# Side-chain changes in a minibinder against Desi1

A phenylalanine near the C-terminus of Desi1, from Enterocytozoonidae, stood out in the site, its ring surrounded by aromatic and aliphatic side chains of an 84-residue, three-helix minibinder. All structures and effects described here were predicted rather than measured, and real binding may differ.

Target sequence: MVVTEKEKSCELSEKKKYTVHLRKYDVSHKMNKEILSKMVGFKVDGIWHTSIEIHETEYFMGNGIEMAVPGTVDRYGILVERTLIGETECSPETLQEFIDDHKDTMWAPETYHLLDHNCNHFTDYLSNFLVQKGIPSDILELSEKVKANPAISQIYTQNMKGFHKFINETRK

Starting binder: QKKKKKGAIALLIEDILFSVLLLMMPGVDEEIKKKYIKFQEKRSKEVAKKNPNNSELQKSFKQVEELFEKILENLEEEEEEEEE

Computed backbone of the complex, before any changes:
């Protein structure tokens, strides 16, 4: 019986795997983190932007879901870590379907929120989709610590509203 | 009162934290971010001026002023890279 040869061939055709890297950028690399940490009352190691590198493409949330050639995005400060986080069988075509399902809904440009729904939340979501685990929790820690203090979060919300009004008046 | 004094410092902290987080905000012109951050710095300066005898607040404001300066330097550096 030659079923074994078919099984081996089928297994080989199903074993295409792609490496997945997490890229971490320090958006505020000029900032004195020690002074900031003392002022806010908790340790701030950095303000992070993250992206997923797979299929020789860098995926991140900016003004919606964005794709770039790895290493060509320079508006988020400096790259401080590039870490292999796993492997996936997710093909370029399957990932494109994922993007198309989310780009106009859950991750549309208007859904962006500095504390609740930012670039690192997208990276965390995509990491879970690709390798069944999230990004290191310290990357999301600032958002959580700000939200844990309702007074700070409320004043932050007021500043966001003022900022949006400022944008509208300045653009005319 | 002590709670009122701590409240003023908390306001400075919240303004600078918001300004730092704006560095990651997408879809907004860097010039608009700069103008808003300068507006927030001006507010912090006014709080400090209204409380000249509060040494704790004055010390905190000097630190906040340094942070604002670095945020603005961060934005200006990125702007210069795109000019030529």
């Amino acid at each position: 019986m030659v079923v074994t040869e078919k099984e081996k061939s089928c297994e080989l055709s199903e074993k295409k795997k792609y490496t997945v890297h997490l890229r971490k950028y320090d958006v505020s690399h000029k900032m004195n983190k020690e002074i900031l940490s003392k002022m806010v009352g908790f340790k701030v190691d950095g303000i992070w932007h993250t992206s997923i590198e797979i299929h020789e493409t860098e995926y991140f949330m900016g003004n919606g879901i964005e794709m770039a050639v790895p290493g060509t995005v320079d508006r988020y400060g400096i790259l401080v870590e590039r870490t292999l986080i796993g492997e996936t069988e997710c093909s370029p075509e399957t990932l494109q379907e994922f993007i198309d399902d989310h780009k106009d809904t859950m991750w549309a440009p208007e859904t962006y929120h500095l504390l609740d729904h930012n670039c690192n939340h997208f990276t965390d979501y995509l990491s879970n989709f690709l390798v069944q685990k999230g990004i290191p929790s310290d990357i999301l820690e600032l958002s959580e610590k700000v939200k844990a203090n309702p007074a700070i979060s409320q004043i932050y919300t007021q500043n966001m509203k003022g900022f949006h009004k400022f944008i509208n008046e300045t653009r005319k | 009162q002590k709670k009122k004094k701590k409240g003023a410092i908390a306001l400075l902290i919240e303004d600078i934290l918001f300004s730092v987080l704006l560095l990651m905000m997408p879809g907004v012109d860097e010039e608009i971010k700069k103008k808003y951050i300068k507006f927030q710095e001006k507010r912090s300066k006014e709080v400090a001026k209204k409380n000249p005898n509060n040494s704790e607040l004055q010390k905190s404001f000097k630190q906040v002023e340094e942070l604002f300066e670095k945020i603005l330097e961060n934005l200006e550096e990125e702007e210069e890279e795109e000019e030529e």

That residue, target Phe163, met the binder's Phe18, Leu22, Val28 and Tyr36, while binder helix 3 ran along target Lys30, Met31, Ile35 and Met39. Below, residues belong to the binder unless assigned to the target.

## E73G + N74L

E73G + N74L gave a predicted loss against the starting design. In helix 3, Leu74 lay against target Lys30 and Met31, but Gly73 gave up a marginal contact, and Glu77 stopped packing against target Lys30. Glycine may have destabilized the helix, although the changes were not separated.

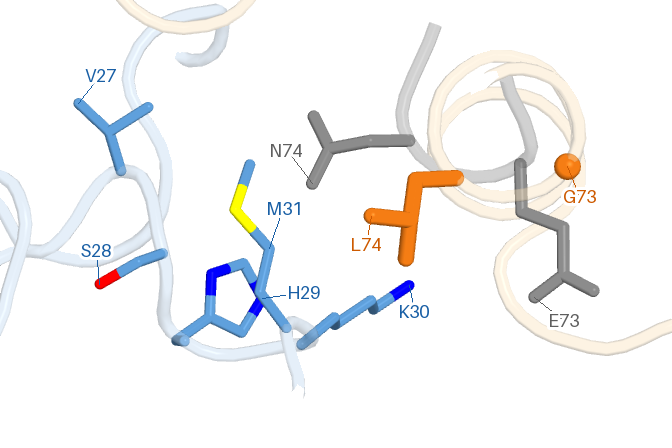
N74L and E73G beside target Val27 to Met31, with old side chains gray, new ones orange and target residues blue. Throughout, dashed lines are the polar contacts of just the one model drawn; only those that persist from model to model count as bonds in the text.

## I13R + L21M

The I13R + L21M mutant was a better predicted binder and became the running best. In helix 1, Arg13 gave up isoleucine's contact with target Val40 but hydrogen-bonded to the backbone of target Met39. Met21 kept leucine's partners, target Leu142 and Tyr156, and added target Leu114. The polar anchor, methionine's flexible reach or both may have helped.

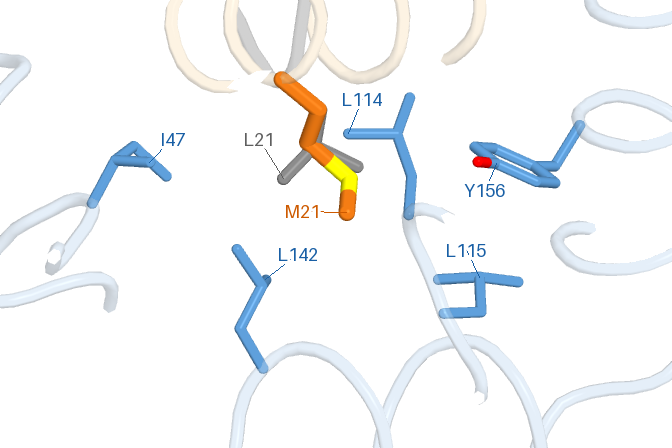
L21M among target Ile47, Leu114, Leu115, Leu142 and Tyr156.

## L23H + E73D

A large predicted loss followed L23H + E73D. Leu23 in helix 1 had rested on target Val27, which histidine only grazed, while Asp73 remained as marginal to target Lys30 as glutamate. Poorer nonpolar packing and aspartate's low helix propensity were both plausible causes.

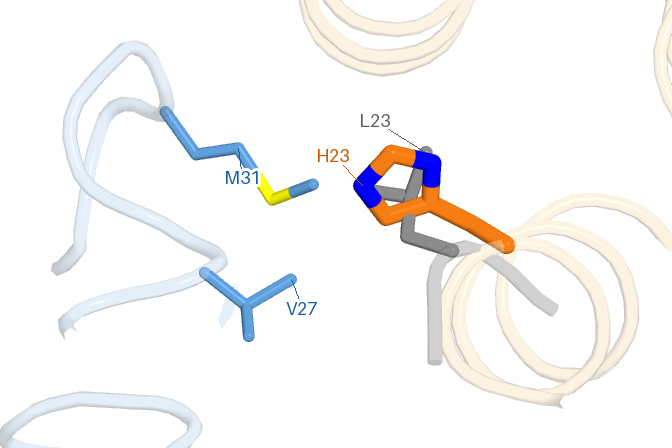
L23H near target Val27 and Met31.

## M21K + V28Q

M21K + V28Q was predicted to be very harmful, and the binder could not be placed reliably. Met21 had lain among target Leu114, Leu142 and Tyr156, and the loop residue Val28 against target Phe163 and Ile167. Such nonpolar surroundings probably could not repay the cost of stripping water from a charge or an amide.

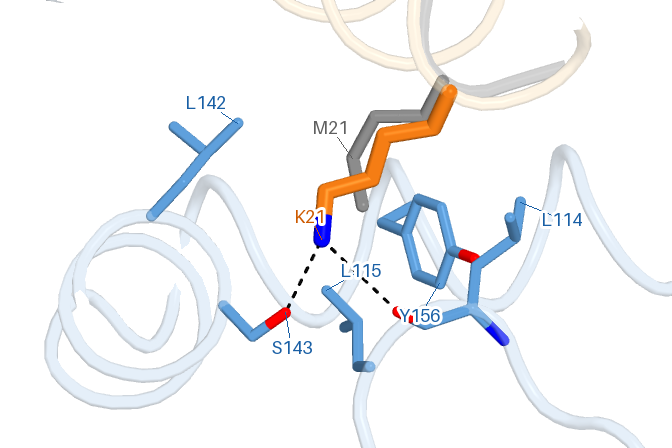
M21K with target Leu114, Leu115, Leu142, Ser143 and Tyr156.

## F18L + E81D

F18L + E81D made a much poorer predicted binder, with no dependable binding geometry. The Phe18 ring had spanned target Tyr156, Asn159, Met160 and Phe163, a space leucine may have underfilled. The second change retained a negative charge where Glu81 had approached target Asp74.

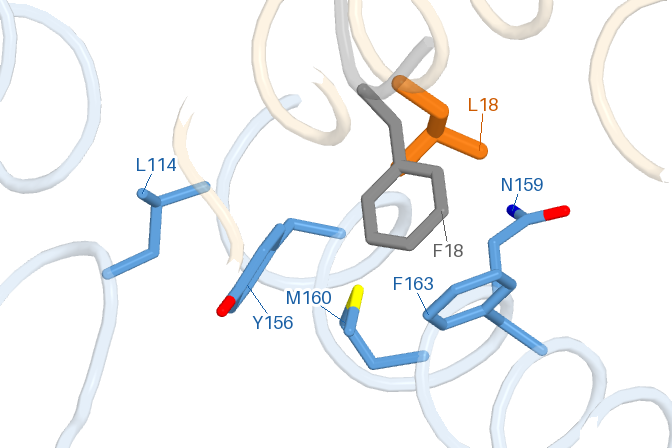
F18L with target Leu114, Tyr156, Asn159, Met160 and Phe163.

## L17S + Y36H

The predicted loss from L17S + Y36H was large, and the arrangement of the complex became uncertain. Leu17 had touched target Val40, and Tyr36 in helix 2 had leaned on target Phe163 and Phe166. Smaller, more polar replacements presumably covered these hydrophobic surfaces less well.

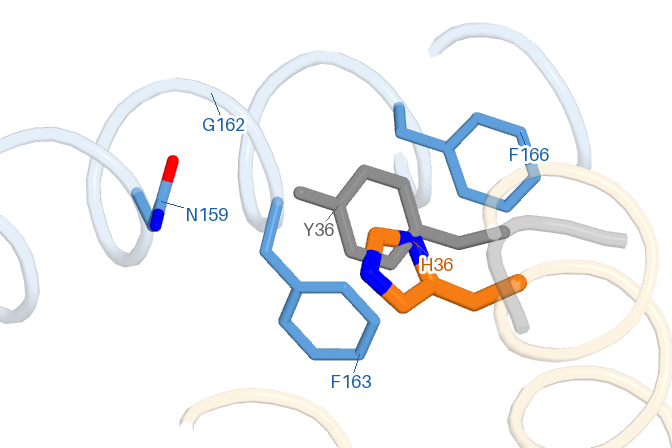
Y36H with target Asn159, Gly162, Phe163 and Phe166.

## L17M + K70F

L17M + K70F was predicted to be strongly harmful. Local contacts did not explain this: Met17 still met target Val40, and Phe70 in helix 3 kept target Lys30 while adding target Met31. Elsewhere, Val20, Met21 and Met24 parted from target Leu36, Leu142 and Asn118, respectively, suggesting that helix 1 had shifted.

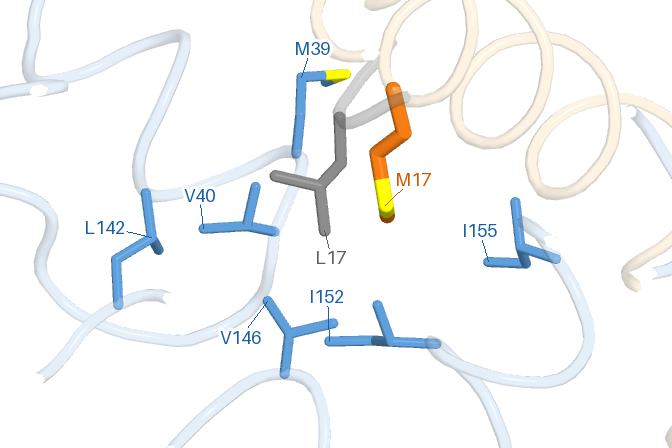
L17M near target Met39, Val40, Leu142, Val146, Ile152 and Ile155.

## E73R + E81D

E73R + E81D yielded a poorer predicted binder. Neither new helix 3 side chain held a steady target contact, and Met25 left target Phe163. Position 81 no longer sat close to the like charge of target Asp74, but Arg73 may have been repelled by target Lys30.

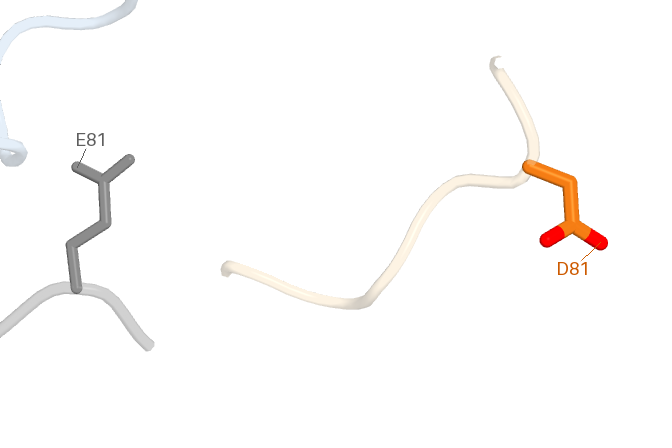
E81D with the old binder laid onto the new pose and no target residue near enough to draw.

## F18W + G27D

F18W + G27D brought a large predicted loss. Trp18 kept phenylalanine's partners and added target Leu114, but Gln40 lost its hydrogen bond to target Asn159 and Val20 left target Leu36. Asp27, like glycine, merely brushed target Asn63. The larger ring may have displaced its neighbors, or the loop may have needed glycine's flexibility.

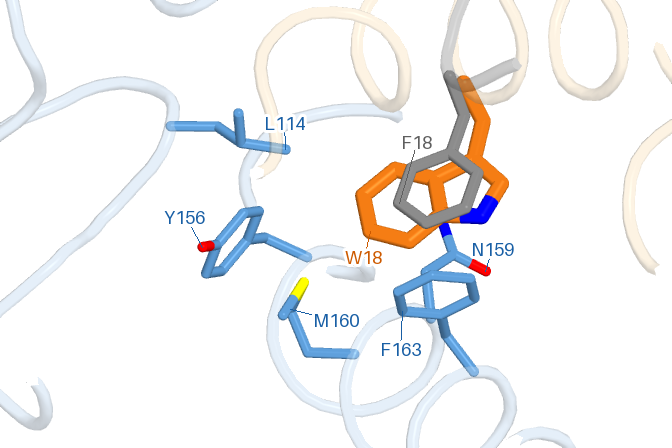
F18W among target Leu114, Tyr156, Asn159, Met160 and Phe163.

## N74I + E78M

N74I + E78M produced a predicted gain, and both changes joined the running best. Ile74 traded asparagine's hydrogen bond to the backbone of target Val27 for packing against target Ser28, Lys30 and Met31. Met78, like glutamate, lay against target Arg75, and Glu73 gained a salt bridge to target Lys30. A more hydrophobic face probably seated helix 3 better.

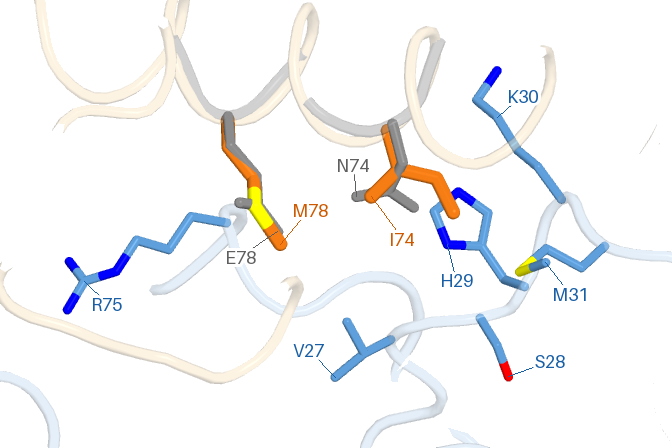
N74I and E78M beside target Val27 to Met31 and Arg75.

## M25H + Y36F

M25H + Y36F was predicted to be harmful. From the loop, Met25 had reached target Leu114, Met160 and Phe163, whereas histidine kept only the first. Phe36 preserved tyrosine's aromatic contacts, so the polar loop residue was the likelier cause.

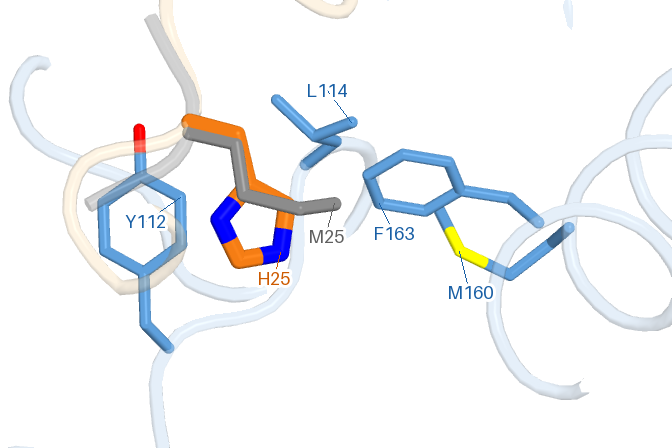
M25H near target Tyr112, Leu114, Met160 and Phe163.

## E14G + Q63E

E14G + Q63E left predicted binding about the same and was not retained. Gly14 in helix 1 only skimmed target Ile155 and Asn159, which glutamate had engaged. In helix 3, Glu63 exchanged glutamine's contact with target Ile35 for a salt bridge to target Lys38, while Tyr36 and Gln40 gained hydrogen bonds to target Asn159. These effects may have cancelled.

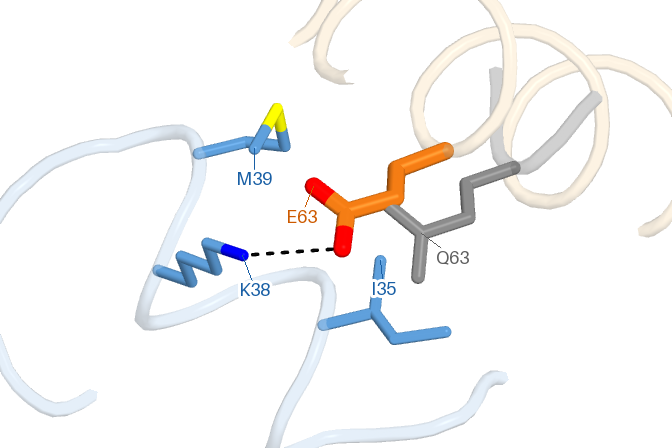
Q63E beside target Ile35, Lys38 and Met39.

## M24P + Y36F

M24P + Y36F was predicted to be harmless but did not replace the running best. At the end of helix 1, Pro24 kept target Ile47 but lost methionine's contact with target Leu114 and its backbone hydrogen bond to target Tyr112. Phe36 again met target Phe163 and Phe166. Neither that bond nor the Tyr36 hydroxyl appeared essential.

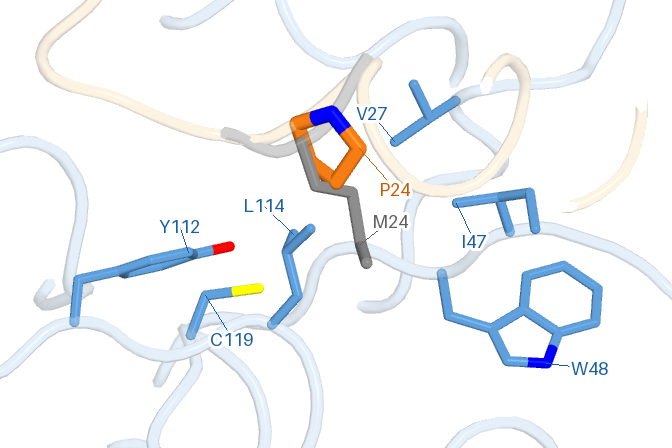
M24P among target Val27, Ile47, Trp48, Tyr112, Leu114 and Cys119.

## L17W + M21F

The L17W + M21F mutant was a poorer predicted binder. Trp17 extended beyond target Val40 to target Phe42, Leu142, Val146, Ile152 and Ile155, but Phe21 lacked methionine's contacts with target Leu115 and Leu142. Bulky rings one helical turn apart may have competed for space.

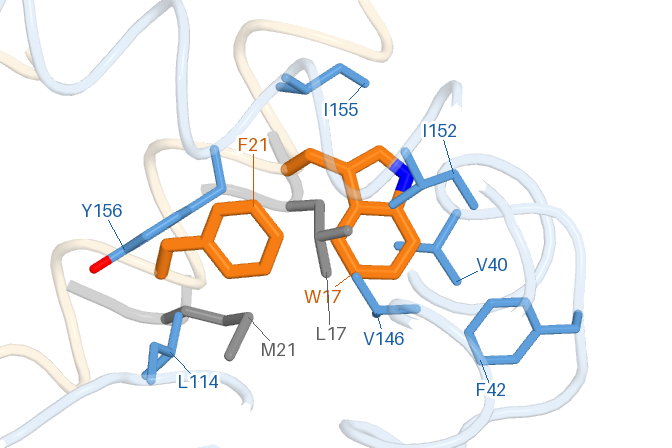
L17W and M21F among target Val40, Phe42, Leu114, Val146, Ile152, Ile155 and Tyr156.

## M25F + E77W

Predicted binding hardly moved with M25F + E77W, and the running best stood. Phe25 kept methionine's partners and added target Tyr112 and His164. Trp77 lay against target His29 and Lys30, but the salt bridges from Glu73 and Glu77 to that lysine disappeared, perhaps offsetting the extra loop packing.

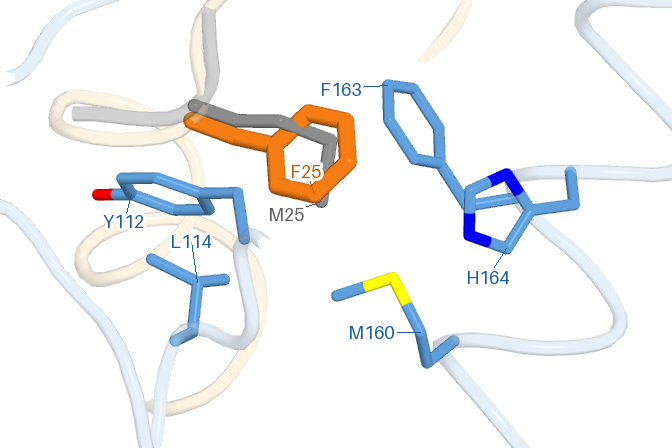
M25F among target Tyr112, Leu114, Met160, Phe163 and His164.

## I32V + E73L

I32V + E73L was predicted to be neutral and was set aside. Val32 in helix 2 stayed at the fringe of target Phe166 and Ile167, as isoleucine had. Leu73 replaced the salt bridge to target Lys30 with packing, apparently an even trade.

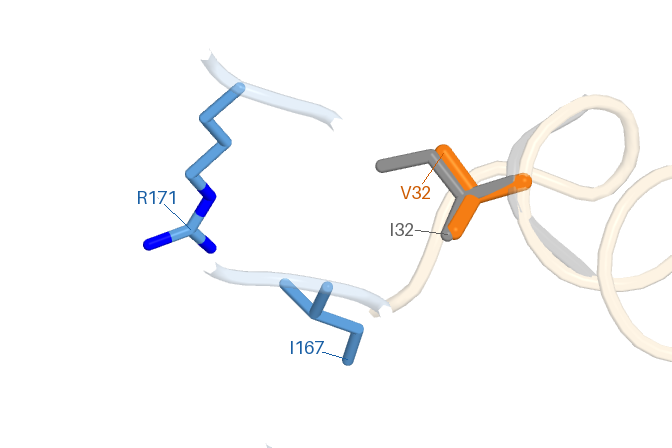
I32V near target Ile167 and Arg171.

## L17A + I74S

A predicted loss accompanied L17A + I74S. Ala17 no longer reached target Val40, and Ser74 only grazed target Lys30, whereas isoleucine had covered it along with target Ser28 and Met31. Both changes removed nonpolar surface, and either could have been responsible.

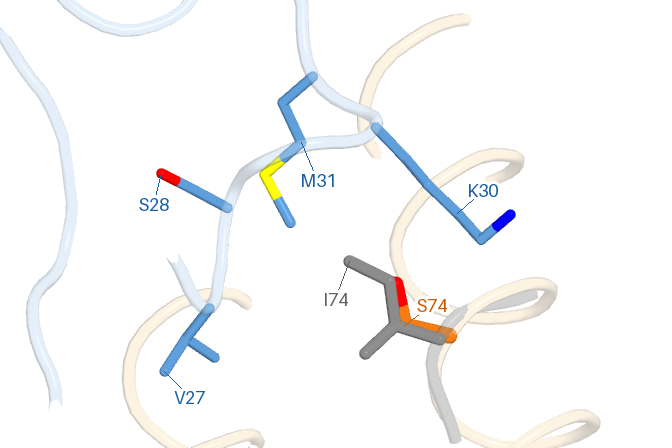
I74S beside target Val27, Ser28, Lys30 and Met31.

## I32M + F39Y

I32M + F39Y gave neither a predicted gain nor a loss and was not kept. In helix 2, Met32 settled against target Ile167, Thr170 and Arg171, where isoleucine had made little contact, and Tyr39 preserved phenylalanine's contact with target Phe166. Extra packing at this edge seemed to count for little.

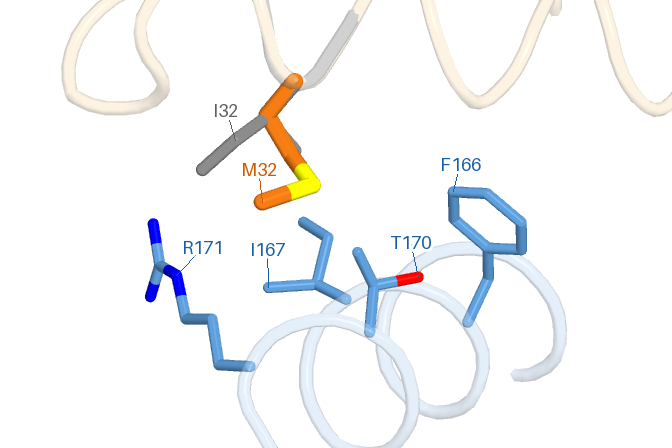
I32M near target Phe166, Ile167, Thr170 and Arg171.

## I13R + L21M + N74I + E78M

The best design overall carried I13R + L21M + N74I + E78M. It was a far better predicted binder than the start, with a confidently modelled interface.

Final binder: QKKKKKGAIALLREDILFSVMLLMMPGVDEEIKKKYIKFQEKRSKEVAKKNPNNSELQKSFKQVEELFEKILEILEEMEEEEEE

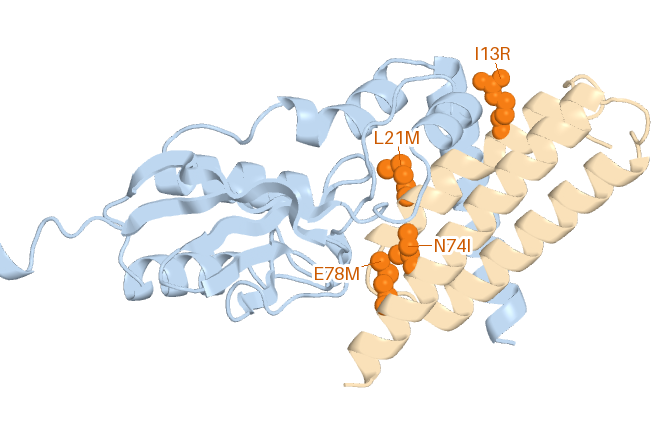
The whole final complex, with the target pale blue, the binder pale orange and side chains that differ from the start as orange spheres.

## What the predictions favored

The predictions favored a closely fitted hydrophobic core, although paired changes made each positional preference an inference. Helix 1 carried much of it: Phe18 against target Tyr156, Met160 and Phe163, flexible Met21 against target Leu114 and Leu142, and leucines at 17 and 23. Around target Phe163, methionine or phenylalanine suited position 25, valine position 28, and tyrosine or phenylalanine position 36.

Beyond the core, they favored Arg13 bonding to the backbone of target Met39, and Ile74 with Met78 beside target Lys30, Met31 and Arg75. Positions 14, 24, 32, 39, 63 and 77 tolerated the replacements tried.

The changes to avoid were those that accompanied predicted losses: polar or charged residues at 17, 21, 23, 25, 28 or 74, histidine at 36, leucine or tryptophan at 18, paired rings at 17 and 21, and glycine, aspartate or arginine at 73. Nonpolar side chains of matching size appeared to serve this target better than those that simply touched more of it.